Q: How does a small protein grip a site made mostly of loops, where greasy side chains lie among charged ones? The target is a DUF4843 domain-containing protein from Sphingobacterium.

Target sequence: MKKRLLTFIGAGIALVCCLQGCKEDAKLMFDDSEPKVSFDKRFSGTLVDSVNYSFAFQSSDIVTDTVQIPLRIIGLPRPVDRPVAIALTAGSTAREGYHFKLENAFIPADASDGLVDLIFFRRAGLKDSVVTAELKIVANNDFKPGYDDKGVSAVLDRLTWRFTLTDKLEKPSIWDSYWKNLFGDYSNTKILFLTQLLNYSNWNQGGLFPQDSNRMLAQARLGIYEYEKANGPMLDEHGNRVIIP

Starting minibinder: GDKLEVQPLELYKEKDGDDDYLVFTFRVTTTDDDGDKDTDVVTIYVHDGKVYYESDNSDSSIKAEAKVEPGKVSITIEKDGKKLFVIFYVSAL

Predicted starting complex, target first:
């Protein structure tokens, strides 16, 4: 009676070099014979993927205004102007040719960037409404859309640009969290005064550098002083004195 | 577990006087064992084999190396101790 138990210990560990961090030769491929374009969303203290525009901060003589949408290519410059195709998405309530138009949608010769003119029109219905748009890059003979940025909550979408457009006078959503620290309590009178005085209308976007905010505050203090020297106390729509702290 | 993902967002040539820079923008994401993601947007500037880079709103410890050859740029990106090798075939360098 012979007991022989042969036990083999196989040390086969399948080492998984996943694409998730262990792949020897993971490659991303770019072919400069197929140029791409995207909206240029540079790092800043403001959102660069949208604009919330209001005519309510403009004088009544202003019936159009223009903002610029930056473009950036994926590829190299070429010695000709190259058109960029931009389309309005179906969920938009702003109407091209009525509420807005686009001009200069191209990459200039020898450039890697462009500036699209987004021209707003001050239509009467905007006094009582807000219209919205989402613009998207679409393919043409010169460019394909850049890389798809879907599914990322912490990263700006580079293939769409959004706007809202209105002529309603509304308190900026960031007034109490941002502008109040600089200019004090909100009033319609205060914001309209500051808008004209400072030639500044971007109240729905914050992110001033300290040098710029200090300059604006100094101008505001001087402006209210000069107004009150000539006219007496500036009173807001509630009869309260407008105070710049 | 752990993984590193890199998505290119931009590649272009930027001029600064007579100097040309290749500029690469990537989204760089690490995912830990719990599935939590940490994402940075990284811009890499390449001129004469020198590499300068910056991240968006992060103190991330991203490291990058780049080599420019005729028709090719090779980039190594490291985040949180993980590396990924990226190759761009660009015929007009």

A: It has to cover nonpolar surface while giving any polar group it buries a partner to replace water. Every structure and outcome here is a computed prediction, not a laboratory measurement. Each step mutates the running best binder and is compared with it.

Q: What does Y12R do?

A: Predicted affinity is lower. Neither the start nor this variant has a dependable placement on the target, so contacts cannot explain it.

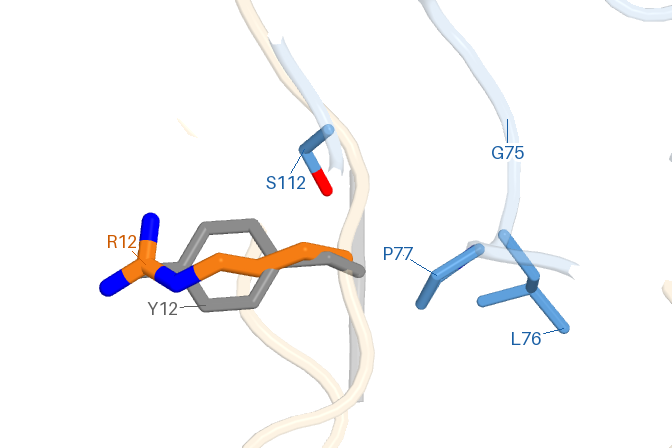
Y12R near target G75, L76, P77 and S112, with the old binder overlaid on the new pose, the old side chain gray, the new one orange and target residues blue. Throughout, dashed lines are the polar contacts of just the one model drawn; only those that persist from model to model count as bonds in the text.

Q: And the opposite charge, Y12D?

A: It also underperforms in silico, with the pose still uncertain. Since both charges lose, the aromatic ring may matter.

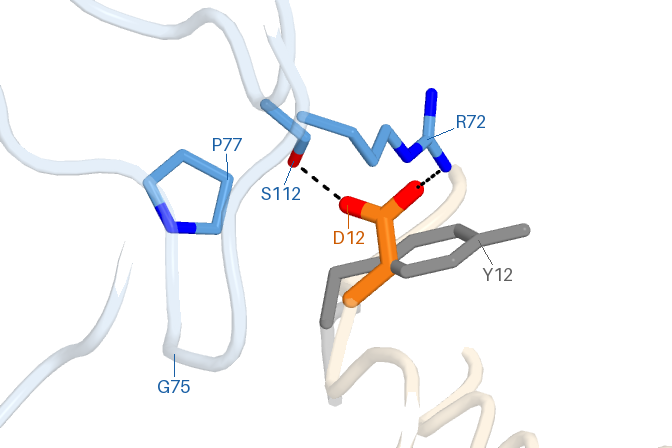
Y12D in overlay, beside target R72, G75, P77 and S112.

Q: What about L11S+V41A?

A: Predicted binding is reduced. Both mutations trim hydrophobic side chains on binder strands, but without a reliable pose, the cause stays open.

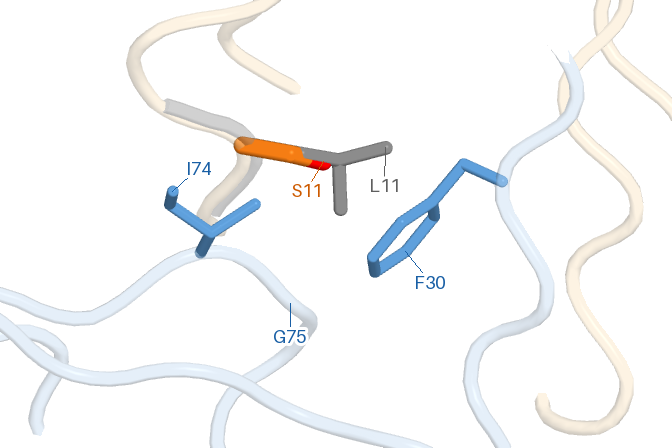
L11S in overlay, with target F30, I74 and G75.

Q: How does A92F fare?

A: The modelled interaction gets weaker. A ring replaces a methyl group in the binder's terminal loop, and there is again no trustworthy placement to interpret.

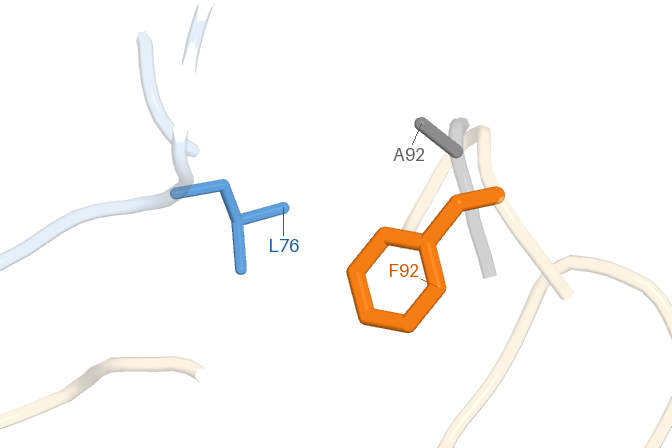
A92F in overlay, next to target L76.

Q: And Y12Q+K13L?

A: This pair on the first strand is predicted to bind more weakly, so the start remains the running best. The pose is unresolved, though each replacement of binder Y12 has now accompanied a loss.

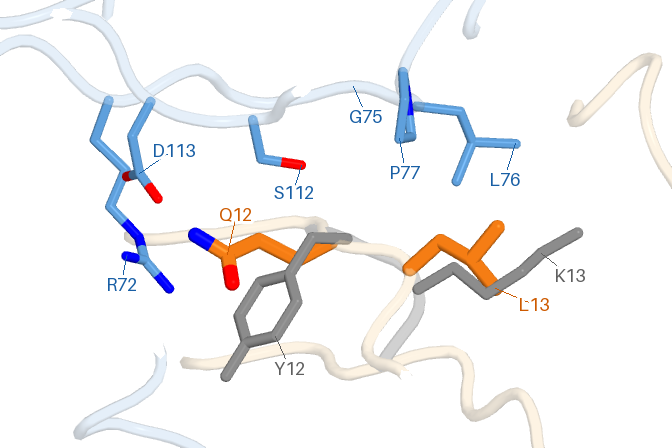
Y12Q+K13L in overlay, among target R72, L76, P77 and S112.

Q: What happens with V90L?

A: Predicted affinity is far higher, and this becomes the running best. The binder now takes a well-defined pose, with L90 in its terminal loop resting against target F30 and L76. Leucine reaches one carbon farther than valine, which plausibly lets it span these two hydrophobic side chains from separate target loops.

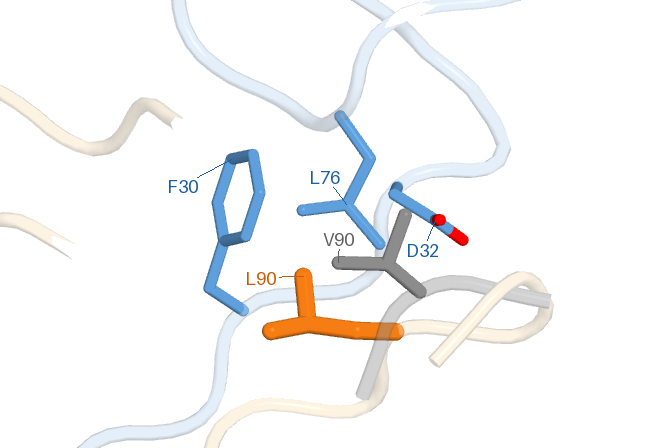
V90L with target F30, D32 and L76.

Q: With L90 in place, what does Y45F do?

A: Predicted binding is essentially unchanged, and the mutation is not kept. Binder Y45, on the third strand, has no consistent partner. Without its hydroxyl, the ring meets target L5 in a shifted pose, to no evident benefit.

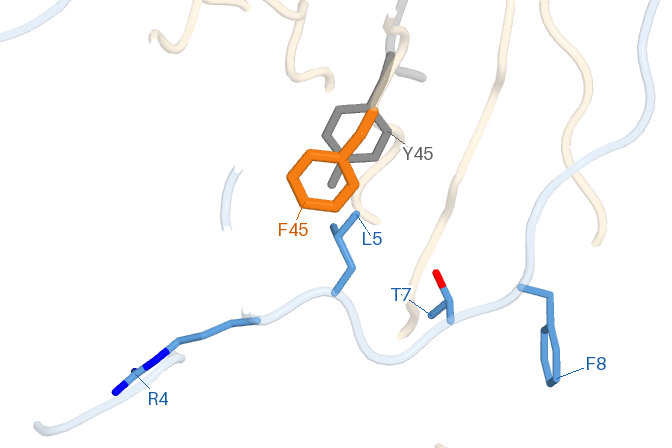
Y45F near target R4, L5, T7 and F8.

Q: And E10W?

A: It underperforms in silico and is dropped. Binder E10, on the first strand, forms a salt bridge with target R158. Tryptophan still touches that arginine and adds target S38, D40 and R72, but cannot pair with its charge. The pose shifts, bringing new contacts elsewhere while parting binder L9 from target D149. The charge pair seems to be worth more than the extra packing.

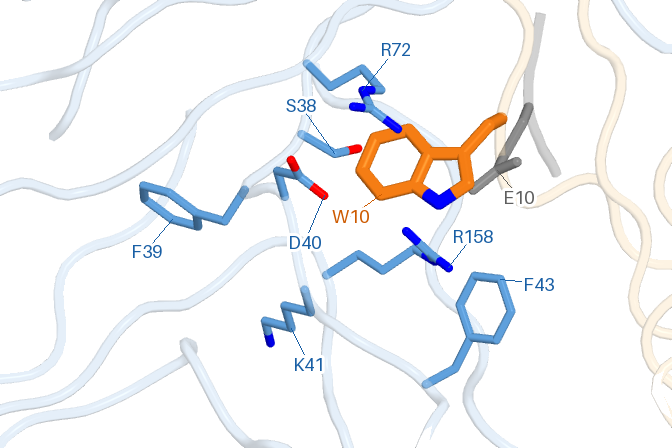
E10W among target S38, D40, R72 and R158.

Q: What comes of I87L+Y89K?

A: The design is predicted to bind more tightly, and both mutations carry forward. They sit on the seventh strand, where binder I87 only grazes target residues K27 through F30. L87 makes backbone hydrogen bonds with target K27 and M29 and leans on L28. Binder K89 retains the tyrosine's backbone bonds to target F30 and D32, while adding contact with L28 and a salt bridge to D31. As the pose adjusts, the backbone of binder A92 also bonds to target D32. Longer strand pairing and a matched charge could both help, but neither mutation is tested alone.

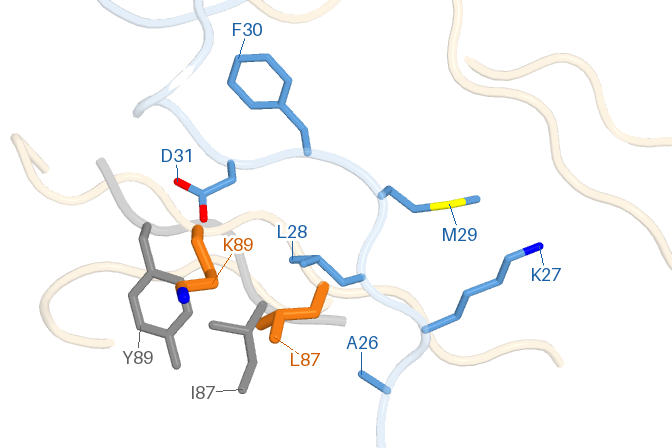
I87L+Y89K alongside target residues A26 through D31.

Q: How about R27L+A92N?

A: Predicted affinity holds about level, so neither is kept. Binder R27, on the second strand, pairs with target D149 and touches V152 and V155, whereas leucine retains only V152. Binder N92 makes the same backbone bond to target D32 as alanine. In the shifted pose, binder Q7 bonds to the backbone of target D148 and binder L93 meets target L76, perhaps offsetting the lost salt bridge.

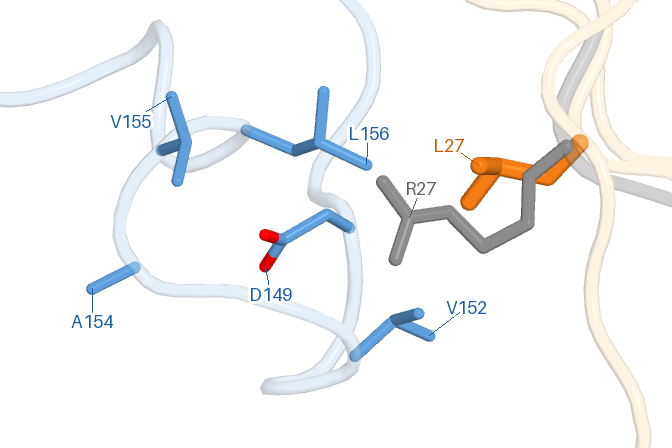
R27L near target D149, V152 and V155.

Q: And K15R+K83L?

A: The modelled interaction is about as strong as before, and the running best stands. Binder K15 only brushes target D110, and arginine finds no lasting partner. Binder L83 reaches target C18 where lysine had no stable contact, and binder T76 meets target L15. However, binder K89 loses its salt bridge to target D31, so the changes may cancel.

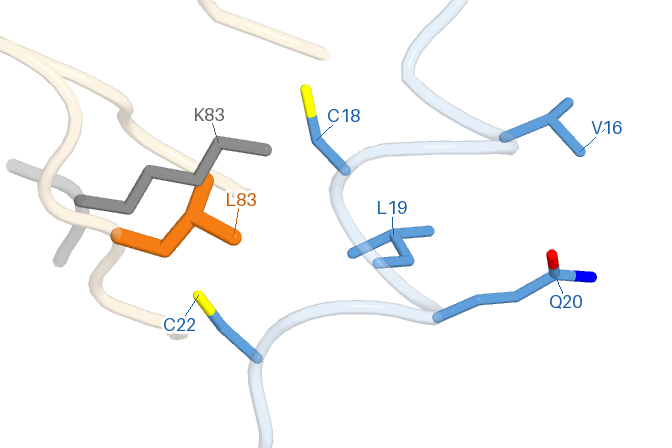
K83L near target V16, C18, L19 and C22.

Q: What does S91T do?

A: It performs much the same in silico, so serine stays. Both residues hydrogen-bond from the terminal loop to target D32, through backbone and side chain, as suits their shared hydroxyl. A pose shift brings binder V41 and D56 against target F43 without apparent gain.

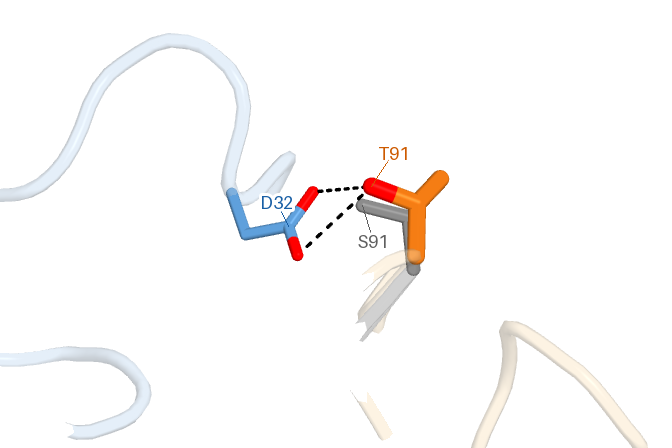
S91T beside target D32.

Q: And L84Q?

A: Predicted binding hardly moves, and the mutation is left behind. Neither residue at this seventh-strand position holds a target contact, which probably explains why polarity matters little.

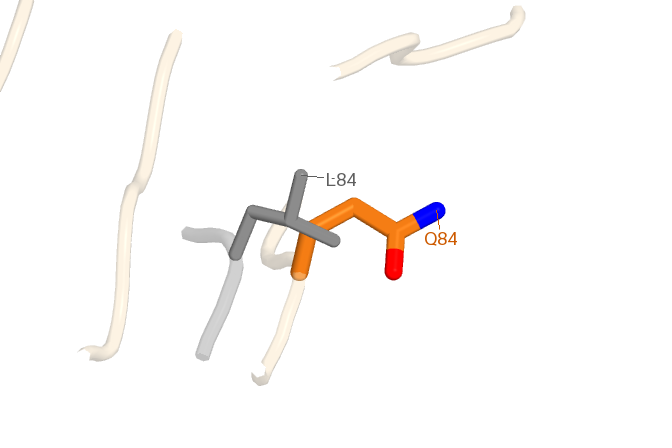
L84Q, with no target residue near enough to draw.

Q: What about Y45K+F85E?

A: Predicted binding is improved, making this the running best. Binder Y45 by now touches target L6, a contact that lysine gives up. On the seventh strand, binder E85 preserves the phenylalanine's contact with target A26 and its backbone bond to K27, but puts a negative charge near target E24, against which the ring had rested. The pose shifts, costing binder L11 its packing against target G75 and binder A92 its bond to target D32. These changes look unfavorable and do not explain the gain, nor can either mutation be credited alone.

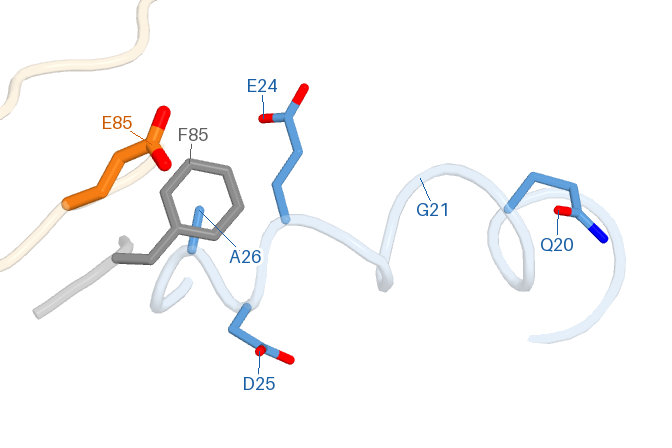
F85E near target E24, D25 and A26.

Q: How does V51I+E54M compare?

A: There is no real change in predicted affinity, so the pair is set aside. The pose moves, but binder positions 51, on the fourth strand, and 54, in a loop, lack persistent target contacts before and after.

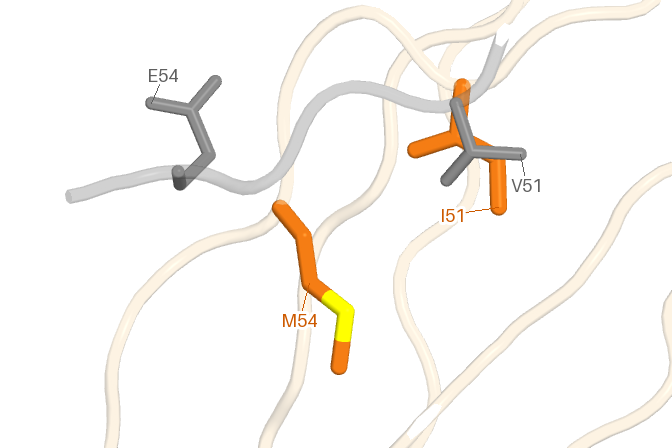
V51I+E54M in overlay, with no target residue close enough to show.

Q: And R27Q+L90Y?

A: The modelled interaction gets far weaker, and the running best is retained. Binder Q27 touches target V152 just as arginine does. Binder Y90 keeps target L76 but trades F30 for D32. With the pose displaced, binder K13 leaves target L76, although binder L11 regains packing against target G75. Because the earlier R27L was tolerated in its pair, the likelier cause is a tyrosine too bulky or polar for the hydrophobic patch, though this step does not isolate it.

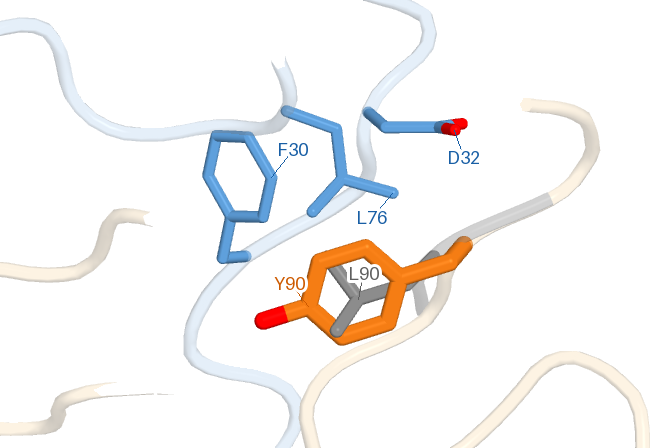
L90Y with target F30, D32 and L76.

Q: Which design comes out best overall?

A: The one carrying Y45K+F85E+I87L+Y89K+V90L. It has a confidently modelled interface and far higher predicted affinity than the start.

Its sequence: GDKLEVQPLELYKEKDGDDDYLVFTFRVTTTDDDGDKDTDVVTIKVHDGKVYYESDNSDSSIKAEAKVEPGKVSITIEKDGKKLEVLFKLSAL

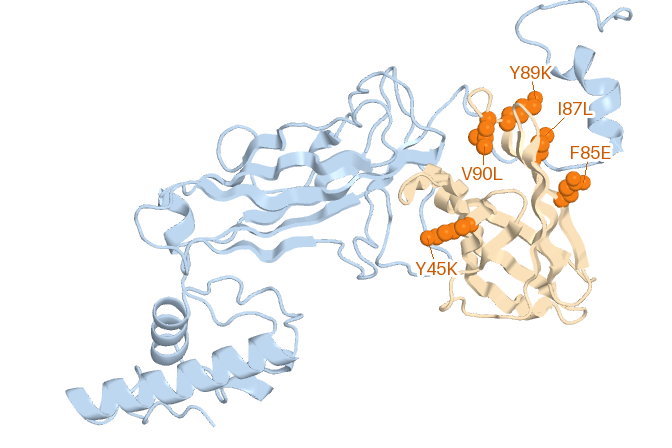
The whole final complex, with the target pale blue, the binder pale orange and side chains that differ from the start as orange spheres.

Q: So what does this target want from a binder?

A: Above all, the predictions favor leucine at binder position 90, against target F30 and L76. Leading up to it, they favor a strand whose positions 85, 87 and 89 pair with the backbone of target K27, M29, F30 and D32. Leucine at 87 and lysine at 89 are favored together, as are lysine at 45 and glutamate at 85, the latter pair for unclear reasons. Hydrophobic binder V86 and F88 cover target M29, and a small hydroxyl side chain at 91 suits target D32.

The binder's first strand supplies the other main grip. Here the predictions favor an acid at 10 for target R158, a hydrophobic side chain at 11 for target F30, and tyrosine at 12 against target R72 and S112, with binder K13 lying along target L76 and P77. Binder positions 51, 54 and 84 appear tolerant of the mutations tried. The predictions argue against valine and probably tyrosine at 90, phenylalanine at 92, replacing Y12, and exchanging the salt bridge at 10 for aromatic bulk.